# Design review: a minibinder for a DNA alkylation repair protein

The target is a DNA alkylation repair protein from the Bacteroidota/Chlorobiota group, possibly a single domain of it.

Target sequence: MDIKEQLKDIKTQLRLSMNGAVSQSMREKGLVYKLNFGVEIPRIKMIAEGYEKNHDLAQALWKEDIRECKIMAAMLQPVDTFYPEIADIWVESIRNIEIAELTCMNLFQHLPYAPAKSFHWMADEQEYVQTCGFLTAARLLMKKGDMTERASGELLDQALCAVHSESYHVRNAALLAIRKYMQHNEEHAFRVCRMVEGMADSTVEAEQMLYNMVKEEVENK

Starting binder sequence: MSDDDEAYLRQIAEMQRYLAELTRSGRYTFVELYRALRREFPDADKDVAYEAAMQWVDANGSRSGR

Predicted complex (target, then binder):
């Protein structure tokens, strides 16, 4: 079955699985898509399992301005054919938080170059590029592995800037990355505690939120 | 040294000169320096701009966390 036939088959299955109530709920929460069939993630995953991972298919899906196609694109893109330049193109086209989260979860975190890209993306001025940088870093921190002192410093420095962002999504992603950094090991948790010691009585909202999150993380161990 | 290595070093030096000019009037965070390089050198490799800002901060310091 060629790519065009596979894409047509996928779109048919998505239309047959439409859920207008779910689609409407997403619009009410501010999730903006040109076309949203309201298909729930477990069903999208089930449909995706009927196809082999393939760059040409994933690229065709990503080009569709349809929620479910973009989600499936990240599920079906092979890691070994997703070059760094392609990753930059995809991340720069992301326009909402759901696609940012799911693409980081299903694709970006699995890339062998994800650590380097996450740092470059979290410094980017584009809202969803920066968000994906922190979300990808958070995913990588949930995994086992050592982190260099330099990488720790880069993450915390950029996250400290990002918690002041005008973008709600950037602020939340930065906070999540700090939380996952603390959860990664005890040394990391201690470092963050030292970093925020001076913020307990801050009048700056971002510092209050960060301090409270850190306090909660320590107390809920 | 290869021609690619020489071009890389020239581009780093050019970016460093720009950051030297930019920082005469104040201190900036790493992210502000990186984004300034991206705006001034929009056709340059993002990896090069990132490295140039990082080298600048290593040598000259930055405004922390804001």
């Amino acid at each position: 079955m060629d790519i065009k036939e596979q894409l047509k088959d996928i779109k048919t299955q998505l239309r047959l699985s439409m859920n207008g109530a779910v689609s409407q709920s997403m619009r009410e929460k501010g999730l903006v898509y040109k076309l949203n069939f309201g298909v729930e993630i477990p069903r999208i995953k089930m449909i995706a399992e009927g196809y082999e991972k393939n760059h040409d298919l994933a690229q065709a899906l990503w080009k569709e301005d349809i929620r479910e196609c973009k989600i499936m694109a990240a599920m079906l893109q092979p890691v070994d054919t997703f070059y760094p330049e392609i990753a930059d193109i995809w991340v720069e086209s992301i326009r909402n938080i759901e696609i940012a989260e799911l693409t980081c979860m299903n694709l970006f975190q699995h890339l062998p170059y994800a650590p380097a890209k996450s740092f470059h993306w979290m410094a980017d001025e584009q809202e969803y590029v920066q968000t994906c940088g922190f979300l990808t870093a958070a995913r990588l921190l949930m995994k086992k592995g050592d982190m260099t002192e330099r990488a720790s410093g880069e993450l915390l420095d950029q996250a400290l800037c990002a918690v002041h962002s005008e973008s709600y999504h950037v602020r939340n992603a930065a906070l999540l990355a700090i939380r996952k950094y603390m959860q990664h090991n005890e040394e990391h948790a201690f470092r963050v505690c030292r970093m925020v010691e001076g913020m307990a009585d801050s009048t700056v909202e971002a510092e209050q939120m960060l301090y409270n999150m850190v306090k909660e993380e320590v107390e809920n161990k | 040294m290869s021609d690619d290595d020489e071009a890389y070093l020239r581009q780093i030096a050019e970016m460093q000169r720009y950051l030297a000019e930019l920082t005469r009037s104040g201190r900036y965070t790493f992210v502000e320096l990186y984004r300034a390089l991206r705006r001034e050198f929009p056709d340059a490799d993002k990896d090069v701009a990132y490295e140039a800002a990082m080298q600048w901060v290593d040598a000259n310091g930055s405004r922390s966390g804001r």

All structures and binding outcomes here are computed predictions, not measurements.

## V31L and D58Q

Per the predictions, V31L with D58Q appears to compromise binding severely relative to the starting design, which stays the baseline. The binder's V31, in helix 2, rests against target A123 and Q158, while its D58, in helix 3, forms a salt bridge with target R150. The variant cannot be placed reliably on the target. Leucine may crowd a spot sized for valine, and glutamine gives up the charge pairing; either could be responsible.

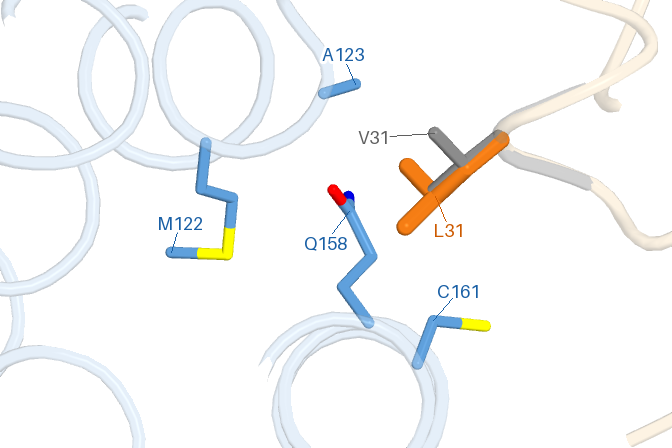
V31L overlaid on the baseline pose near target A123, Q158 and C161, with the old side chain gray, the new one orange and target residues blue. Here and below, any dashes link polar atoms that lie close in one sampled model; only those that persist from model to model count as bonds in the text.

## T29A and M54R

Flag on T29A with M54R: predicted affinity gain. In the binder's helix 3, M54 lies against target R150 and E154. Arginine keeps that packing and adds a salt bridge to E154, which plausibly outweighs the like charge of R150 nearby. Shortening the binder's loop residue T29 to alanine leaves only a glancing contact with target C161. Elsewhere, binder E51 now pairs with target R150, and binder R66 reaches target H164. Both substitutions enter the baseline, with their separate contributions unknown.

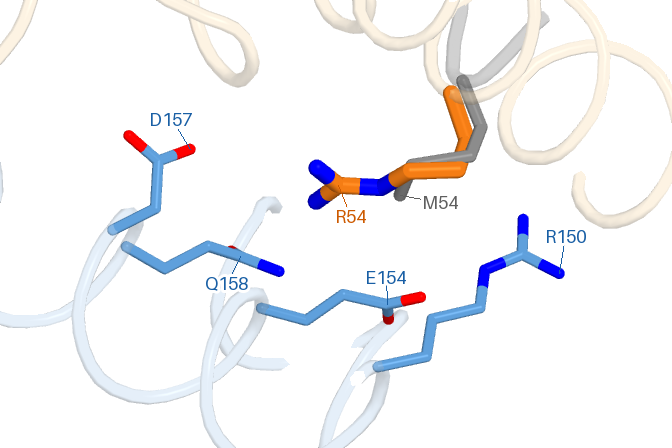
M54R beside target R150, E154, D157 and Q158.

## R39Y, Y50W and R54N

If R39Y, Y50W and R54N are made, the binder is predicted to bind far worse. No dependable pose emerges, and the baseline stands. The variant removes two salt bridges, from binder R39 to target E125 and from binder R54 to target E154. Binder Y50, in helix 3, sits against target F119 and H120 and hydrogen-bonds to E154 and Q158; tryptophan is bulkier and has no hydroxyl. Any of these changes could matter.

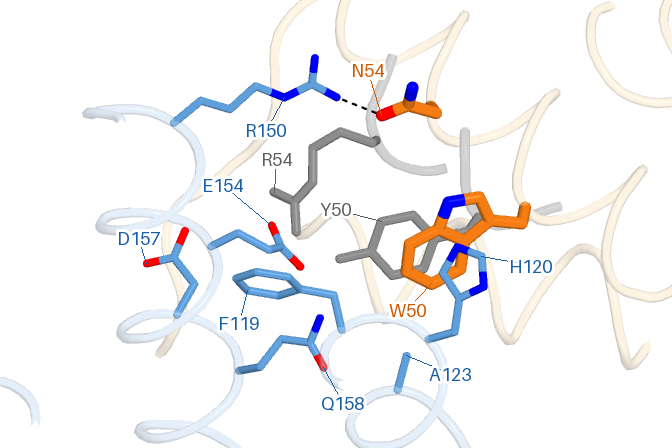
Y50W and R54N with target F119, H120, R150, E154 and Q158.

## R35Y and Y50M

As modelled, R35Y with Y50M appears to weaken binding sharply, and the pair is dropped. From helix 2, the baseline's R35 hydrogen-bonds to the backbone of target A123 and D124 and leans on E125. Tyrosine probably cannot replace arginine's several hydrogen-bond donors, while methionine at binder position 50 offers neither ring nor hydroxyl. The variant's placement is too uncertain to show new contacts.

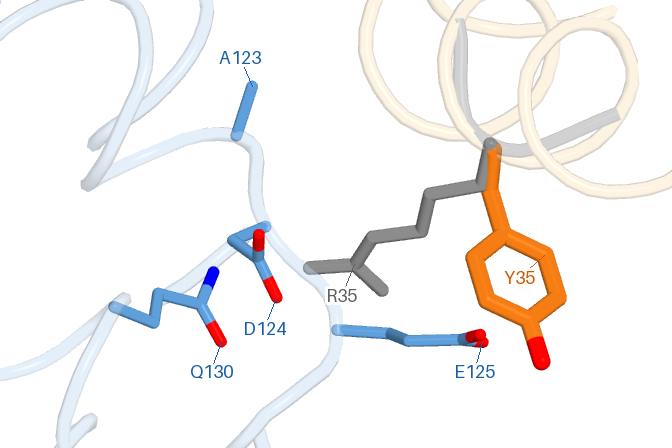
R35Y overlaid on the baseline pose near target A123, D124, E125 and Q130.

## R35F and Y50S

Flag on R35F with Y50S: large predicted affinity loss. Phenylalanine's side chain cannot donate hydrogen bonds to the target backbone at A123 and D124. Serine retains a hydroxyl but is probably too short to reach target E154 and Q158 or cover F119. No reliable complex is found, and the baseline is unchanged.

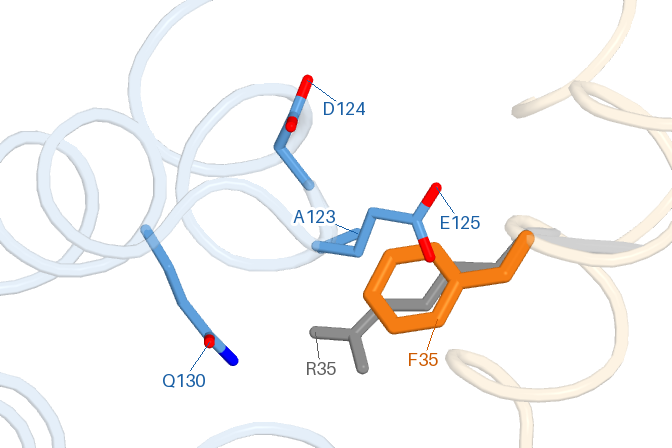
R35F overlaid on the baseline pose beside target A123, D124 and E125.

## F30R and K46N

With F30R and K46N, the binder is expected to bind much more weakly, so neither is kept. In the baseline, F30 of helix 2 contacts target Q158, and K46 of helix 3 forms a salt bridge with target E92. The variant has no well-defined binding position, perhaps because it trades an aromatic surface for a charge while removing an existing ion pair.

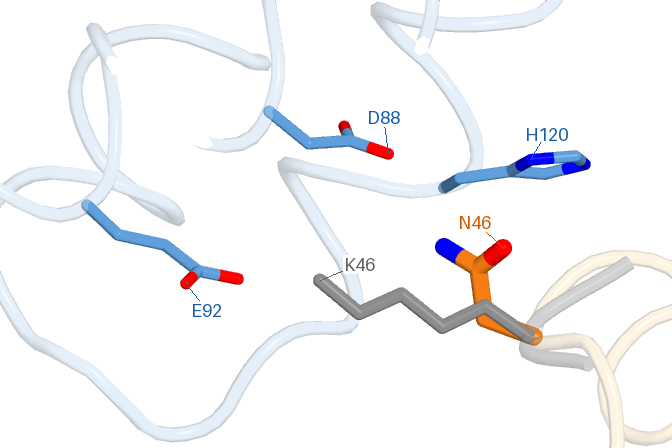
K46N overlaid on the baseline pose near target D88, E92 and H120.

## V31Y and R54D

Per the predictions, V31Y with R54D appears to compromise binding heavily. Tyrosine may not fit where binder V31 meets target A123 and Q158. Aspartate at binder position 54 could complement target R150, but it also puts a negative charge by target E154, arginine's former partner. Without a trustworthy pose these remain inferences, and the baseline holds.

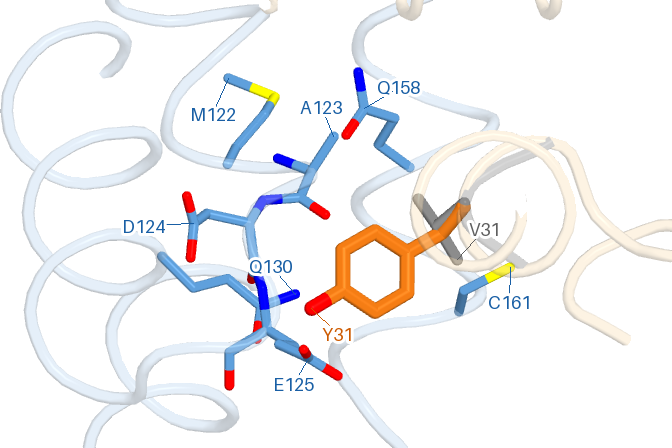
V31Y overlaid on the baseline pose among target A123, Q130, Q158 and C161.

## K46H and Y50D

Flag on K46H with Y50D: steep loss of predicted affinity. Histidine, shorter than lysine and mostly neutral, is an unlikely salt-bridge partner for target E92. Aspartate removes the ring that covers target F119 and H120 and would bring an acid toward E154. The variant does not dock convincingly and is set aside.

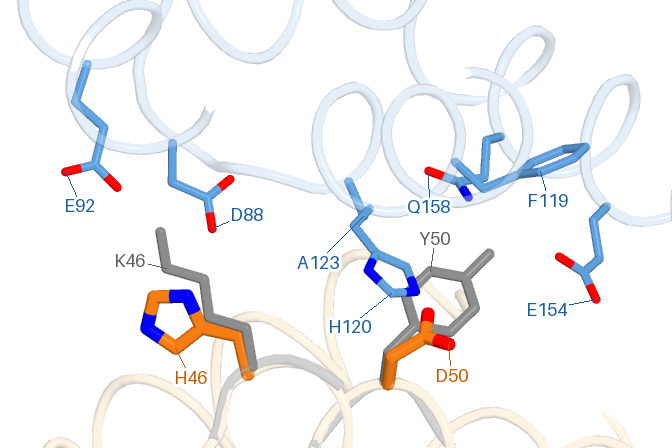
K46H and Y50D overlaid on the baseline pose near target E92, F119, H120 and E154.

## D47I and Y50L

If D47I and Y50L are made, predicted binding is far weaker, and the baseline stays. Binder D47, in helix 3, both touches and hydrogen-bonds to target H120. Two aliphatic side chains cannot supply that bond or those from binder Y50 to target E154 and Q158. The lack of a reliable pose suggests that hydrophobic bulk alone does not satisfy this patch.

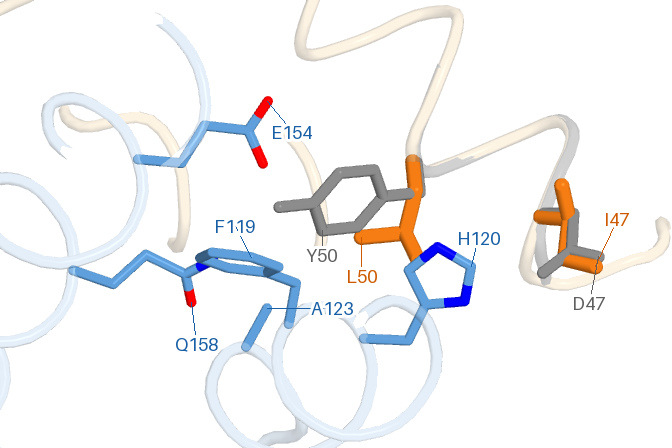
D47I and Y50L overlaid on the baseline pose near target F119, H120, E154 and Q158.

## L37V, E51K and S64T

As modelled, L37V, E51K and S64T together appear to boost binding, and all three join the baseline. The contacts explain little of this. Binder position 37, in helix 2, has no consistent target contact before or after. E51K, in helix 3, gives up the salt bridge to target R150, and T64 in the binder's tail only grazes target D157, where serine made no lasting contact. Binder R66 also loses its packing against target H164.

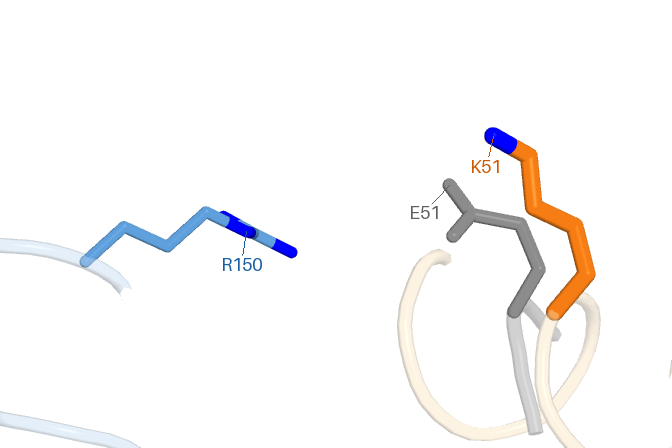
E51K with target R150.

## K46G and R54M

Flag on K46G with R54M: major predicted affinity loss, so neither is adopted. Both substitutions strip a salt bridge from the binder's helix 3, to target E92 and E154 respectively, and glycine may also loosen the helix. No credible pose remains. Methionine 54 is compatible with docking in the starting binder, which casts suspicion on K46G without isolating it.

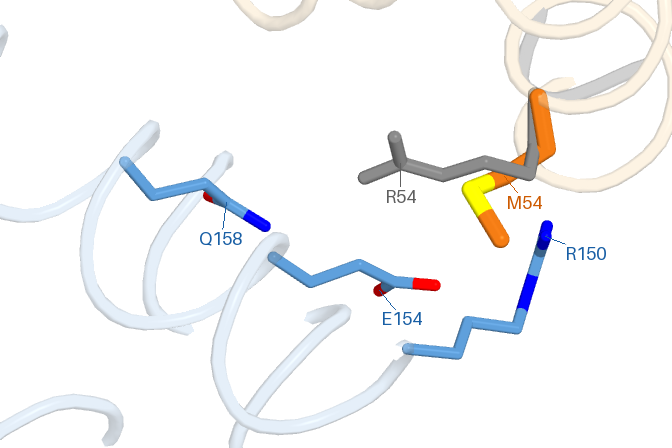
R54M overlaid on the baseline pose beside target R150, E154 and Q158.

## V31N, D47H and G65R

With V31N, D47H and G65R, the binder is predicted to bind far worse. The baseline's V31 contacts target A123, Q158 and C161, whereas asparagine keeps only A123. Binder H47 still lies against target H120 but lacks aspartate's hydrogen bond, and binder R35 loses a hydrogen bond to target Q130. New packing between R65 in the binder's tail and target H164 apparently cannot compensate. The baseline is retained.

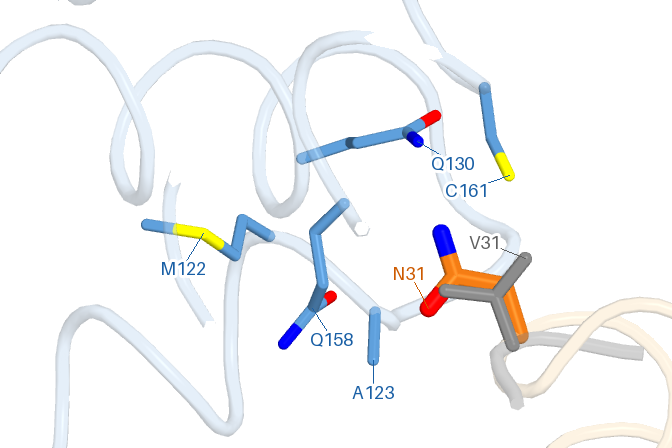
V31N with target A123, Q130, Q158 and C161.

## R38E and D47S

Per the predictions, R38E with D47S appears to impair binding greatly, and both are discarded. R38E, in helix 2, turns a salt bridge with target D124 into a meeting of like charges, while serine at binder position 47 merely brushes target H120, without the hydrogen bond. Binder K46 picks up a salt bridge to target D124, and binder V31 comes away from target C161. Repulsion and the lost hydrogen bond are both plausible causes.

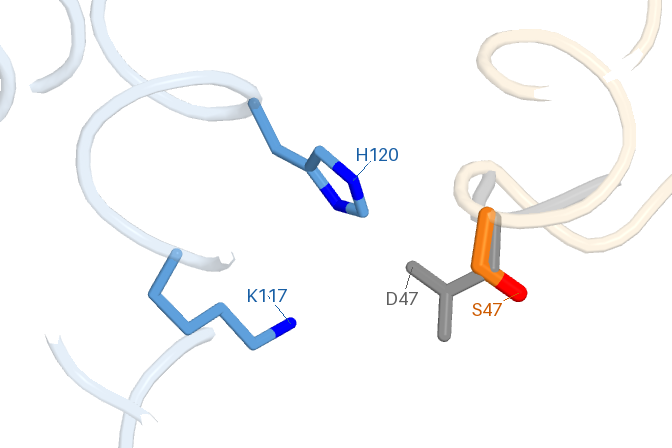
D47S beside target K117 and H120.

## R35E and R63L

Flag on R35E with R63L: large drop in computed affinity. The variant cannot be positioned with confidence, and the baseline stands. Since R63 in the binder's tail has no stable target contact, R35E is the likelier cause. Glutamate cannot donate arginine's hydrogen bonds to the target's A123 and D124 backbone or to Q130, and it would face the acidic D124 and E125.

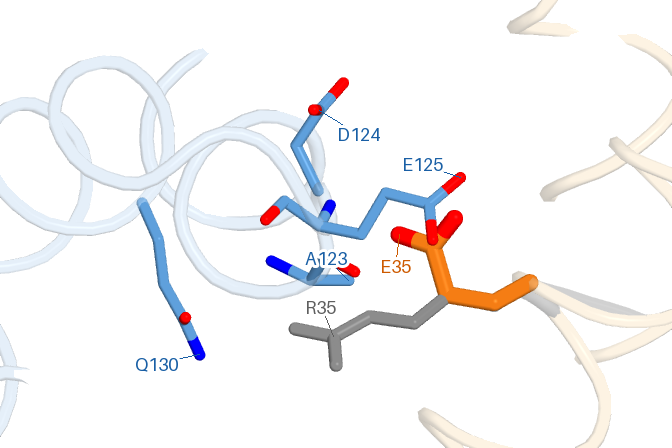
R35E overlaid on the baseline pose near target A123, D124, E125 and Q130.

## F30H, K46R and D47L

If F30H, K46R and D47L are made, binding is expected to be much poorer. Histidine puts a more polar ring by target Q158, arginine keeps the charge facing target E92 but alters its geometry, and leucine cannot hydrogen-bond to target H120. The last change echoes the other losses involving binder D47, though the uncertain pose leaves the cause open. None is carried forward.

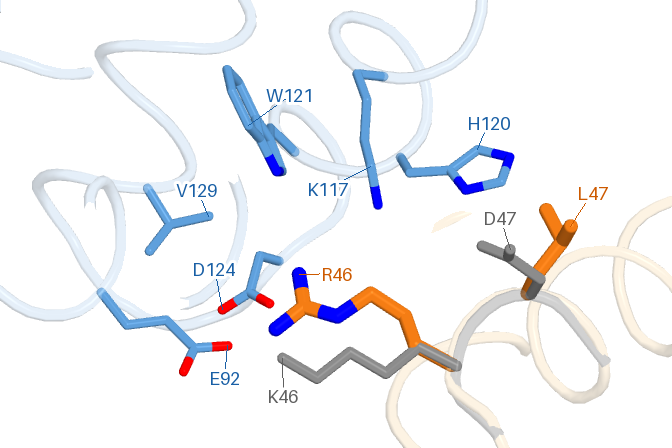
K46R and D47L overlaid on the baseline pose near target E92, H120 and D124.

## V31A and Y50H

As modelled, V31A with Y50H appears to compromise binding, though less drastically than the preceding losses. Alanine keeps target A123 but no longer reaches Q158 or C161. Histidine preserves the packing against target F119 and H120 and the hydrogen bond to E154, losing the one to Q158. This partial imitation of tyrosine may limit the damage.

Other contacts shift too. Binder F30 meets target A123, and binder K46 and R54 gain salt bridges to target D88 and D157 respectively, while binder R35 loses its bond to target Q130. The baseline is unchanged.

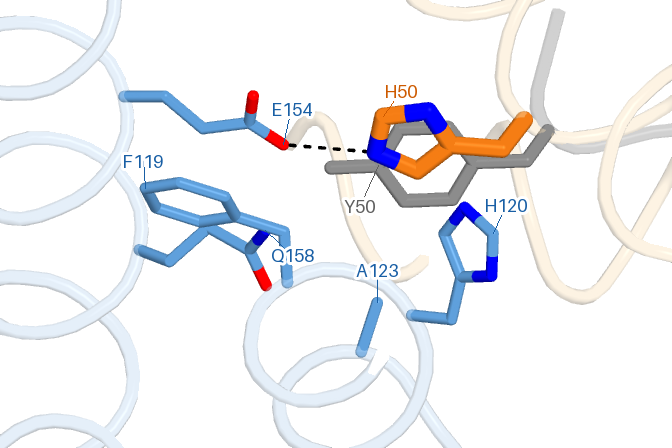
Y50H with target F119, H120, E154 and Q158.

## Y8R and R66Y

Flag on Y8R with R66Y: predicted affinity gain. At the binder's C terminus, R66 only skims target L160, C161 and H164. Tyrosine instead settles against target G153, L156, D157, L160, R191 and M195, a partly hydrophobic surface that should suit an aromatic ring. Binder S62 and T64 also gain hydrogen bonds to target D157, although binder V31 loses contact with target Q158.

Position 8, in the binder's helix 1, makes no persistent target contact with either side chain, so R66Y is the likelier source of the gain, though it is not tested alone. Both substitutions enter the baseline.

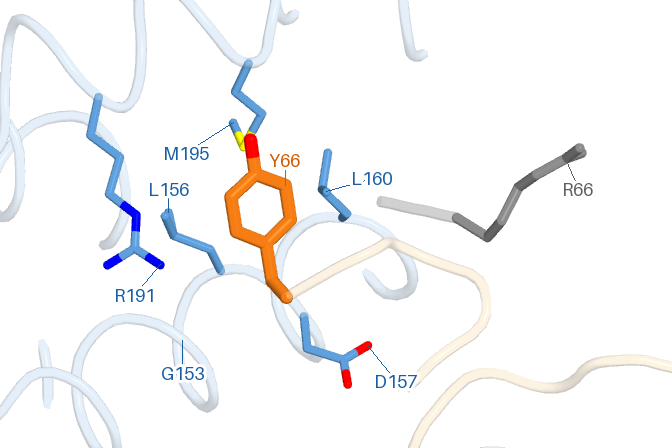
R66Y, with the old binder overlaid on the new pose, among target G153, L156, D157, L160, R191 and M195.

## R35G and Y50F

With R35G and Y50F, the binder is predicted to bind far worse, and neither is kept. Glycine removes the side chain that engages target A123, D124, E125 and Q130, and may destabilize the binder's helix 2. Phenylalanine keeps the ring but lacks the hydroxyl for target E154 and Q158. No reliable pose results, and the cost of that hydroxyl cannot be separated from the cost of the arginine.

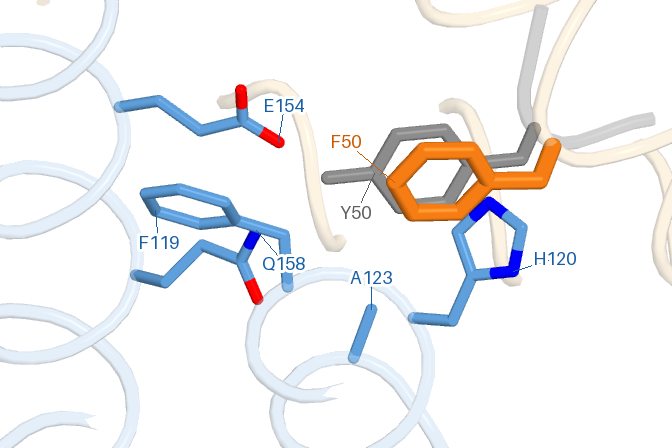
Y50F with target F119, H120, E154 and Q158.

## Y8R, T29A, L37V, E51K, M54R, S64T and R66Y together

The best design overall carries these seven substitutions. It has a confidently modelled interface and is predicted to bind far better than the starting binder.

Final binder sequence: MSDDDEARLRQIAEMQRYLAELTRSGRYAFVELYRAVRREFPDADKDVAYKAARQWVDANGSRTGY

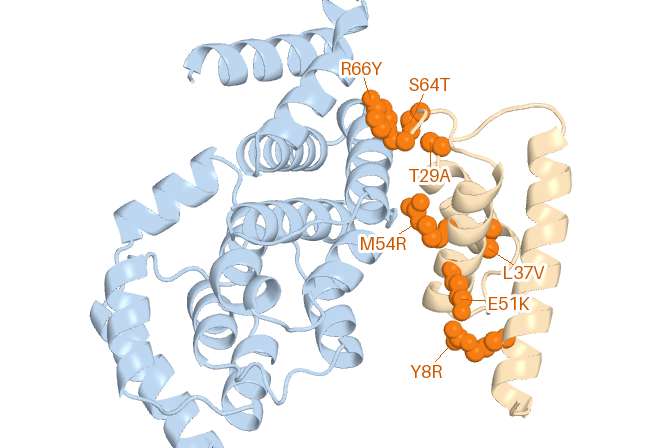
The whole final complex, with the target pale blue, the binder pale orange and side chains that differ from the start as orange spheres.

## What the target wants from a binder

The predictions favor keeping the central contacts of binder helices 2 and 3. On helix 2, that means arginine at 35 to hydrogen-bond with the target's A123 and D124 backbone and Q130, and arginine at 39 for target E125. Compact valine at 31 and aromatics at 30 and 34 cover target A123, Q158 and C161. On helix 3, tyrosine at 50 supplies a ring for target F119 and H120 and a hydroxyl for E154 and Q158, while aspartate at 47 hydrogen-bonds to target H120. Binder K46, R54 and D58 pair with target E92, E154 and R150 respectively.

The predicted gains come with changes around that center. In the binder's tail, the favored arrangement is tyrosine at 66 against target L156, L160 and M195, with small hydroxyl side chains at 62 and 64 bonding to target D157. The salt bridge from binder position 51 to target R150 appears dispensable.

The predictions disfavor acids facing target D124, E125 or E154, and nonpolar replacements for the central hydrogen-bonding residues. Every variant that alters binder V31, R35, K46, D47 or Y50 is predicted to bind worse, even when the replacement is conservative. Those substitutions always come with others, so the case for preserving the group is stronger than the case for any single member.